Researcher: The target is a bacterial addiction module antidote protein of the HigA family: MTTQMFDPPHPGEIIKELCLDPLGLSVTEAAEALGVSRKTLSSILNGRAGISPEMAIRLSKAFDTTPESWMNQQAQYDLWQAQQVAGSIKVKRLYAA

The starting binder is an antibody Fv: VH: EVQLQESGPSLVKPSQTLSLTCSVTGDPNKYDDYNWIRKFPGNKLEYMGYIEDNGKTDYSPSLKSRISITRDTSKNQHYLQLNSVTSEDTATYYCASEDPEKDIGLEYWGQGTTLTVSS VL: DIVMTQSHKFMSTSVGHRVSITCKASQDIDDFLAWYQQKPGQSPKLLIYWADSRYTGVPDRFTGSGSGTDFTLTISNVQSEDLADYFCQQYDDDLFTFGGGTKLEIK

In silico complex, binder last:
């Protein structure tokens, strides 16, 4: 059984609130530590970009988490967003009733 | 609210060094980048360069040999120095701040200060 | 160096009309494009960021659009107070560059 979170936050909110803010890290410091540009990180923090598998690995190494946990958070966010417009997704049933 | 104000001389002779100050008040974000921009008499804007909260700088290639941006964090001031000025450096000079976390461009601007280079 | 081109130096319109100001980047800048308004005697003010997001307090008659290399600022229902210079600016690179500006005149 897959448990779906109701209205999950974008993973960027989780990074800011649970990783950056507790450590007092600026986006400049965090981007340097993650080995990415400030723009790459700010795009994720602002919910304009998702977490790629490579970014999930970088976050797991920096904050002692797992890449799977980040990918799962991204997937839960993406699925919930898609379900908000699910009525407009037209799909033909391919299996017998 | 963050407020920026430029100050410095209104007139400089050719070959001299222009020195301008940007004073920041109002509750500045200590992690902001600070930028210098100038507007020429023909109404064209030119980006000059920036300084980050960690002191890192970079400058427009056309100015790199003559420009320096520094700061005094205890005074909330940033400084522009432009060496070997000519009449082509006559312009209105602005400082502007950017929050690298928001990443929305030049959010706050100073009022501008007009500098004339004349012999 | 990313060159930003605004092909029209001047545009003229009347109150209540609609005008579109264009901006072209010399390379793909995604949506890292801002628009600034500078009224006579004032400093520039941020209007639009991320190509299409309005800054706080900007009336919704100002609309940004585009991505990649081609961008447009559209002003609907133009008001007399919209008399200004309008500049696009890329911030994809850490060293920003501005377009040449477009002066909007209101008849």

Where does it sit?

Modeller: On a mostly helical patch that includes the basic residues Lys16, Arg38, Lys39 and Arg48. All structures and binding effects here are computed, not measured. H: and L: mark the binder's heavy and light chains, target residues have no prefix, and numbering is sequential along each chain.

Researcher: H:Asp33 in CDR-H1 forms a salt bridge with Arg38. What would you expect H:Asp33Thr to do to binding?

Modeller: Probably weaken it. Threonine finds no stable contact, and H:Glu52 also loses its bridge to Arg38. H:Asp103 picks up that arginine, but apparently cannot make up for the missing charge.

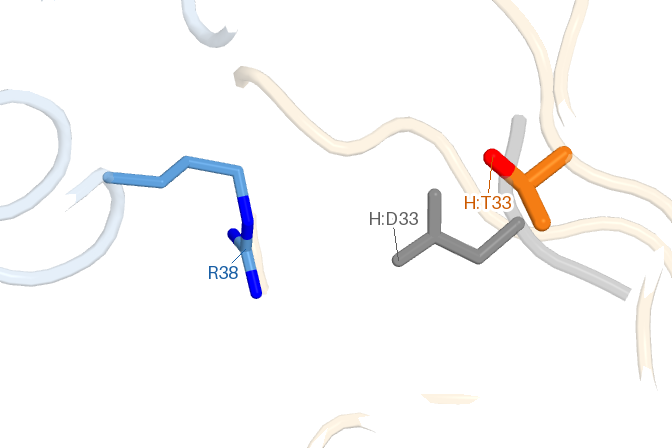
H:Asp33Thr beside Arg38, with the old side chain gray, the new one orange and target residues blue. The close-ups each come from a single predicted structure, whose polar contacts are dashed; the text counts only contacts that most of the models share.

Researcher: H:Glu101 in CDR-H3 lies against Lys16 and Val27, with a salt bridge to Lys16 and a backbone hydrogen bond to Asn46. Would H:Glu101Asp make the binder better?

Modeller: Probably not; it looks far worse. No reliable pose emerges, so I can only infer that the shorter acid falls short of its partners.

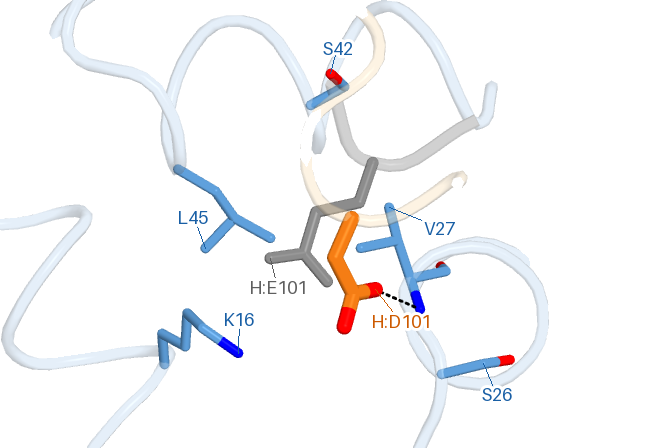
H:Glu101Asp near Lys16, Val27 and Leu45.

Researcher: H:Lys102 in CDR-H3 only grazes Asn46. Rate H:Lys102Asn: helps, hurts, or neutral?

Modeller: Hurts badly, by prediction. Asparagine grazes Asn46 too, so the local contact doesn't explain it. The effect may be indirect, since Arg38 trades its bridges with H:Asp33 and H:Glu52 for H:Glu98 and H:Asp103.

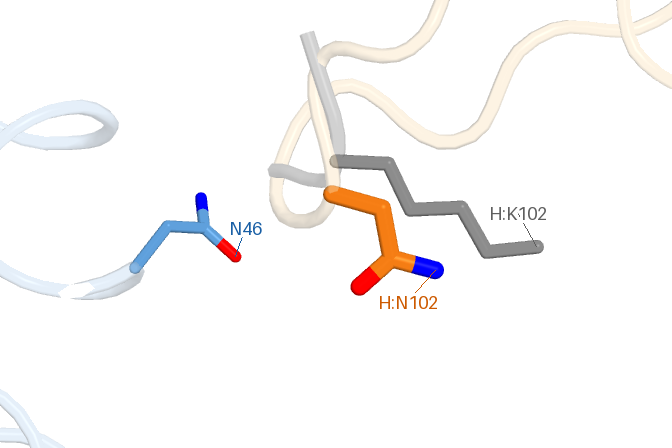
H:Lys102Asn beside Asn46.

Researcher: L:Phe32 in CDR-L1 rests against Lys39. Give me a call on L:Phe32Tyr: keep, cut, or indifferent?

Modeller: Keep; predicted binding improves, making this the running best. The ring stays against Lys39, and the added hydroxyl plausibly helps by hydrogen bonding to Ser43. Ser42 also switches its hydrogen bond from H:Asp103 to the H:Glu101 backbone.

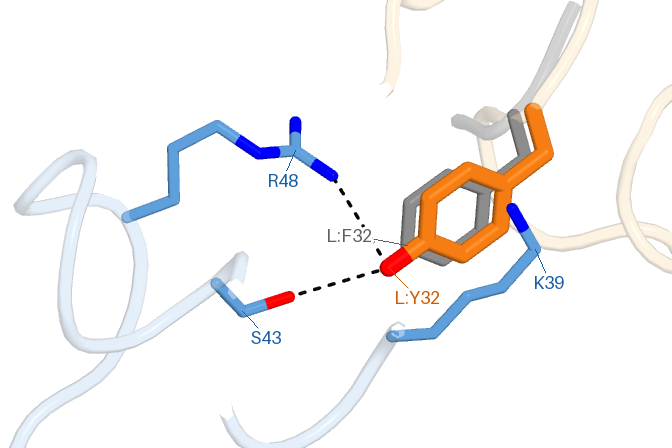
L:Phe32Tyr with Lys39, Ser43 and Arg48.

Researcher: With L:Tyr32 now touching Lys39 and Ser43, what do you expect from L:Tyr32His?

Modeller: Probably weaker binding, so tyrosine stays. Histidine still meets Lys39 but loses Ser43, and Ser42 returns to H:Asp103. Like phenylalanine, it seems unable to put a polar group far enough out.

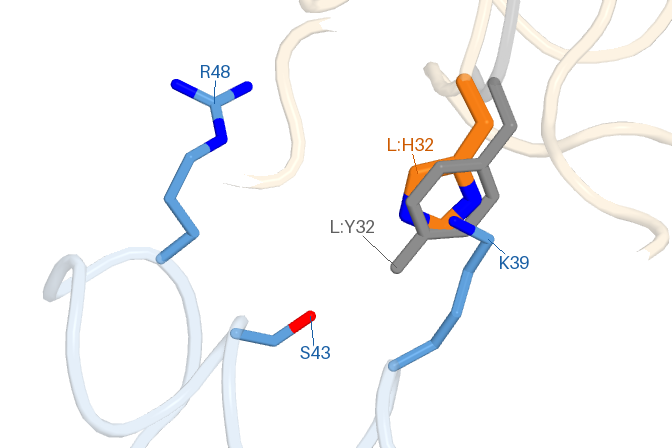
L:Tyr32His with Lys39, Ser43 and Arg48.

Researcher: Back to H:Glu101, which pairs with Lys16 and touches Val27. Would H:Glu101Trp improve the binder?

Modeller: Probably not; it looks much worse. Tryptophan spreads over Lys16, Leu20, Ser26, Val27 and Leu45, but gives up the salt bridge and the backbone bond to Ser42. Taken with the aspartate result, this suggests the position needs both charge and reach.

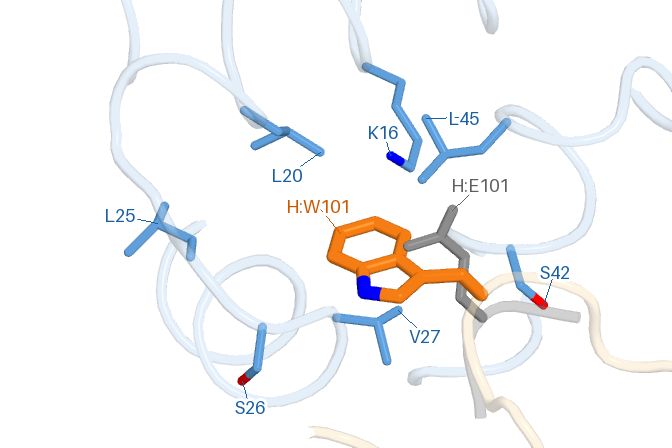
H:Glu101Trp among Lys16, Leu20, Ser26, Val27 and Leu45.

Researcher: L:Asp31 in CDR-L1 makes a salt bridge with Arg48. Does L:Asp31Asn help, hurt, or do neither?

Modeller: It is predicted to hurt greatly. Asparagine still hydrogen bonds to Arg48 and is nearly the same size, which points to the negative charge as what matters.

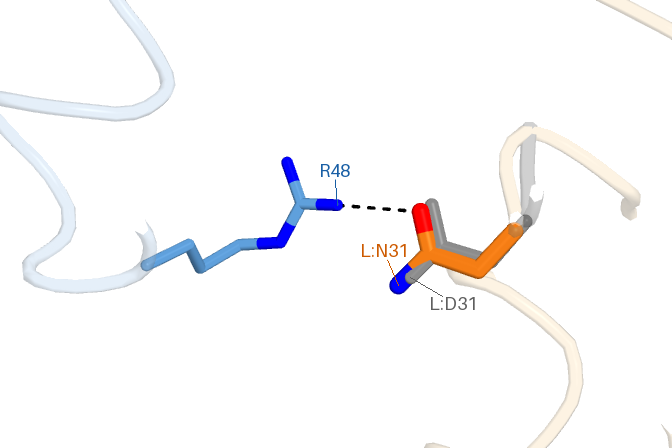
L:Asp31Asn beside Arg48.

Researcher: L:Trp50 in CDR-L2 leans on Asn46 and Arg48. Your call on L:Trp50Ser: keep, cut, or indifferent?

Modeller: Cut; modelled binding worsens sharply. There is no trustworthy pose to inspect, but serine is presumably too small to replace the ring's packing surface.

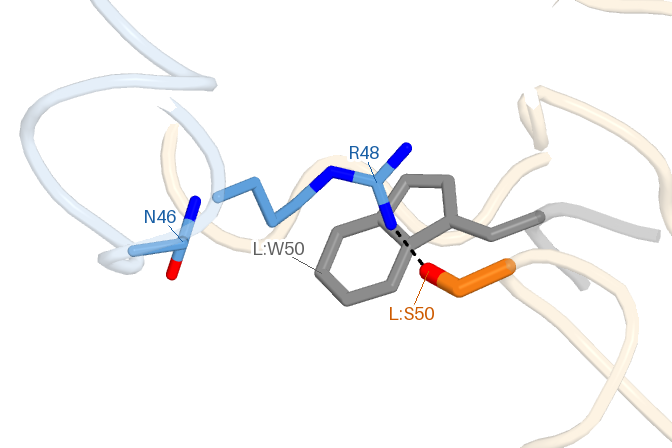
L:Trp50Ser with Asn46 and Arg48.

Researcher: H:Asp103 in CDR-H3 has a salt bridge to Lys39. How should H:Asp103Tyr affect binding, if at all?

Modeller: It probably strengthens it, and this step gives the new running best. Tyrosine lies against Lys39 and Ser42. Lys39 loses its backbone hydrogen bond from L:Tyr91 but gains one from L:Asp92, along with a salt bridge. The likely benefit is added packing while the lysine still has an acidic partner.

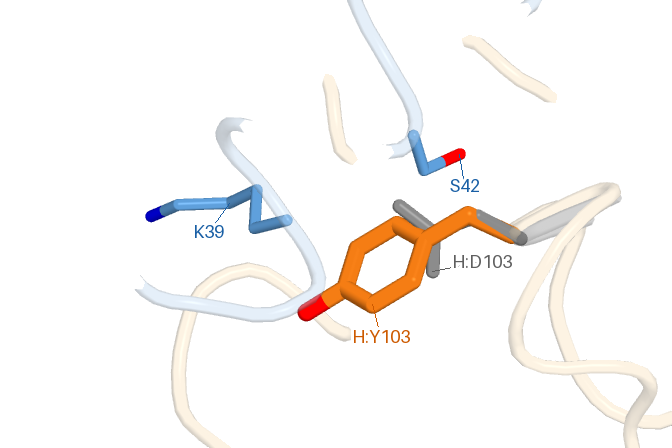
H:Asp103Tyr with Lys39 and Ser42.

Researcher: H:Glu52 in CDR-H2 presses against Arg38 and pairs with its charge. Would H:Glu52Trp make a better binder?

Modeller: Probably, yes, and it joins the running best. Tryptophan covers Thr28 and Arg38, while new hydrogen bonds link H:Asp33 to Thr28 and H:Asp53 to Ser26. A broad ring suits arginine's flat end, and other acids still balance the charge. That seems to outweigh bringing H:Asp53 near the like-charged Glu29.

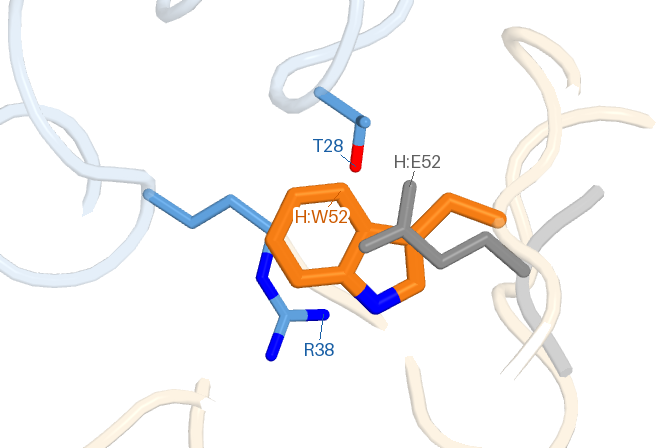
H:Glu52Trp with Thr28 and Arg38.

Researcher: H:Tyr31 in CDR-H1 sits against Ser26. Rate H:Tyr31Arg: helps, hurts, or neutral?

Modeller: About neutral in the prediction, so tyrosine stays. Arginine keeps the Ser26 contact and hydrogen bonds to the Gly24 backbone, but puts positive charge near Lys16. Those effects may cancel.

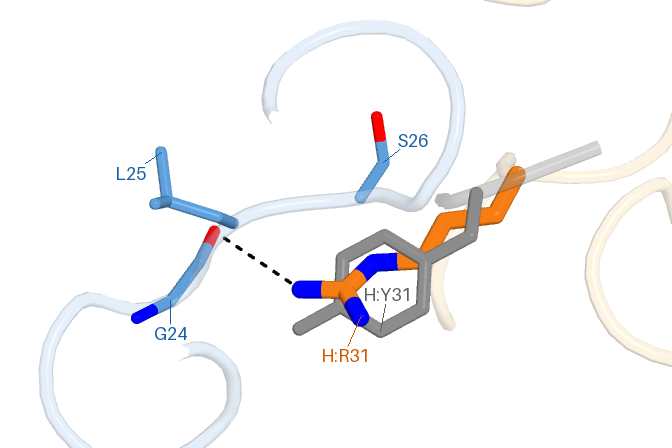
H:Tyr31Arg near Gly24, Leu25 and Ser26.

Researcher: L:Trp50 still contacts Asn46 and Arg48. Keep, cut, or indifferent on L:Trp50Leu?

Modeller: Indifferent; computed binding is about flat, and the running best retains tryptophan. Leucine loses Asn46 but holds Arg48. Given the serine result, hydrophobic bulk against Arg48 appears to matter more than an aromatic ring.

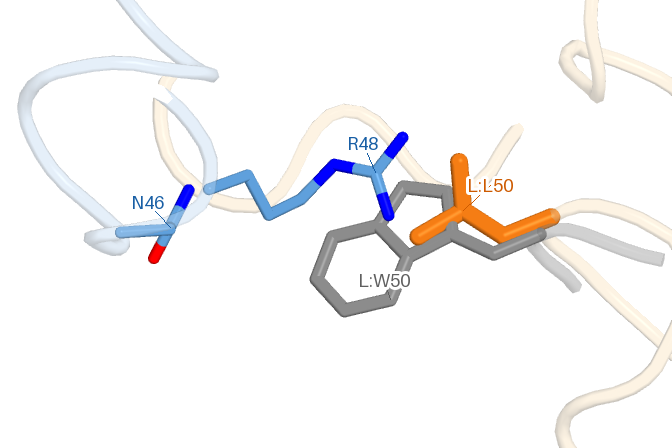
L:Trp50Leu with Asn46 and Arg48.

Researcher: H:Glu98 in CDR-H3 now forms a salt bridge with Arg38. What would H:Glu98Gln do to binding?

Modeller: Probably next to nothing, so the mutation is not carried forward. Glutamine only brushes Arg38, while H:Pro100 settles against that arginine. This bridge may be dispensable because H:Asp33 also supplies one.

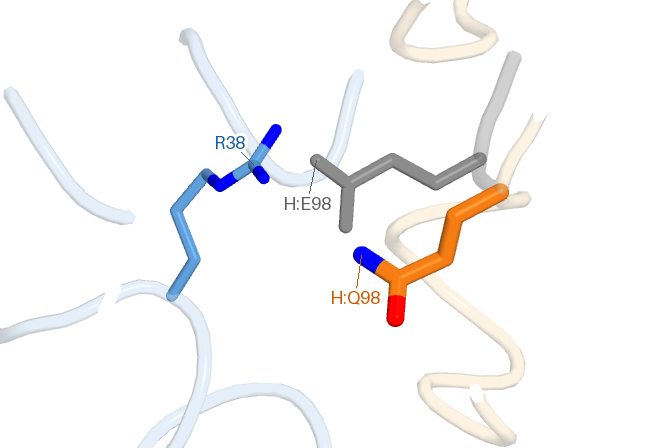
H:Glu98Gln beside Arg38.

Researcher: H:Tyr103 now lies across Arg38, Lys39 and Ser42. Would H:Tyr103His be an improvement?

Modeller: Probably not; it looks worse. Histidine keeps only Lys39, and the hydrogen bonds from H:Asp33 to Thr28 and H:Glu101 to Asn46 disappear. The smaller ring likely fills this space less well.

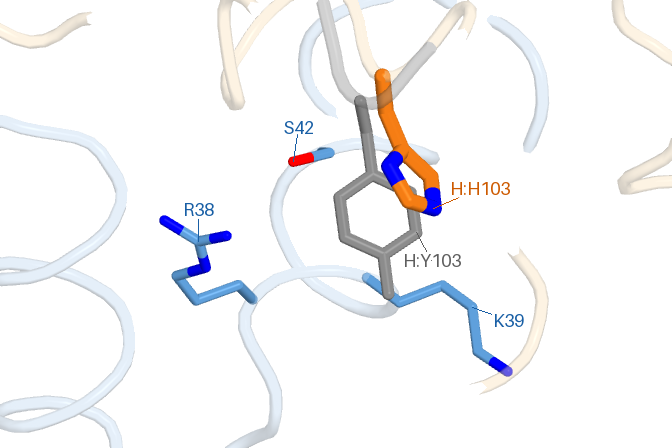
H:Tyr103His with Arg38, Lys39 and Ser42.

Researcher: H:Trp52 covers Thr28 and Arg38. Is H:Trp52Asn helpful, harmful, or neutral?

Modeller: Harmful, as modelled. Asparagine hardly reaches Thr28 and leaves Arg38, and a new bridge from L:Asp94 to that arginine doesn't rescue it. With glutamate also trailing tryptophan, a large packing surface seems to be what counts here.

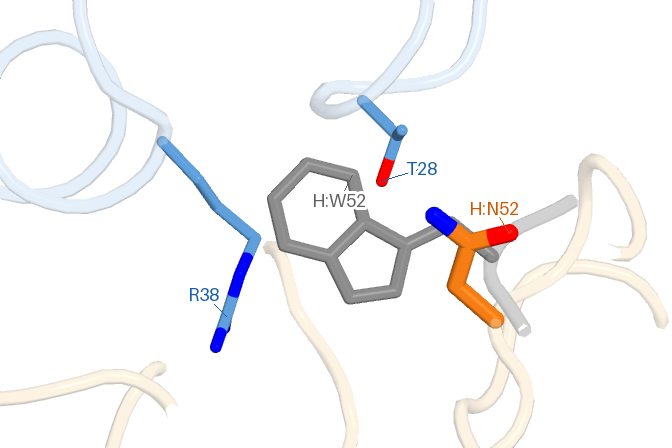
H:Trp52Asn with Thr28 and Arg38.

Researcher: Which design comes out best overall?

Modeller: The one combining L:Phe32Tyr, H:Asp103Tyr and H:Glu52Trp: VH: EVQLQESGPSLVKPSQTLSLTCSVTGDPNKYDDYNWIRKFPGNKLEYMGYIWDNGKTDYSPSLKSRISITRDTSKNQHYLQLNSVTSEDTATYYCASEDPEKYIGLEYWGQGTTLTVSS VL: DIVMTQSHKFMSTSVGHRVSITCKASQDIDDYLAWYQQKPGQSPKLLIYWADSRYTGVPDRFTGSGSGTDFTLTISNVQSEDLADYFCQQYDDDLFTFGGGTKLEIK

It is predicted to bind far better than the start, with a confidently modelled interface.

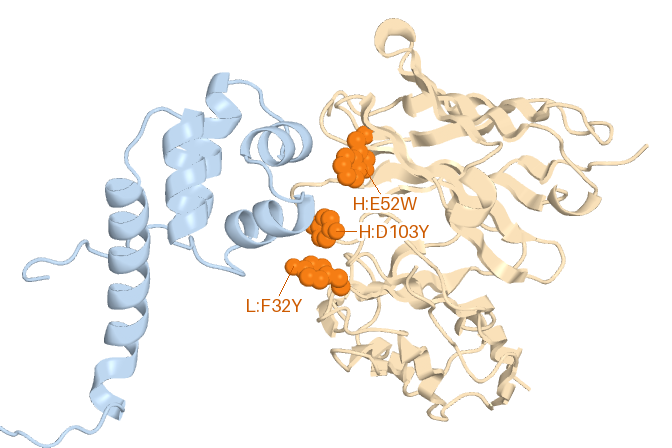
The final complex, with the target pale blue, the binder pale orange and the mutated side chains as orange spheres.

Researcher: So what does this target want from a binder?

Modeller: The predictions favor acids facing its basic residues: glutamate at H:101 for Lys16, aspartate at H:33 for Arg38, and aspartate at L:31 for Arg48. Where other acids can pair with Arg38 and Lys39, they favor large rings against those side chains, tryptophan at H:52 and tyrosine at H:103. Tyrosine is also preferred at L:32, though its Ser43 bond is absent from the final model, leaving that explanation uncertain. At L:50, either tryptophan or leucine supplies enough bulk.

They disfavor neutralizing those key acids, shortening H:Glu101, putting small polar residues at the packing positions, or replacing H:Lys102 with asparagine. H:31 and H:98 look more tolerant, though each on the evidence of a single mutation.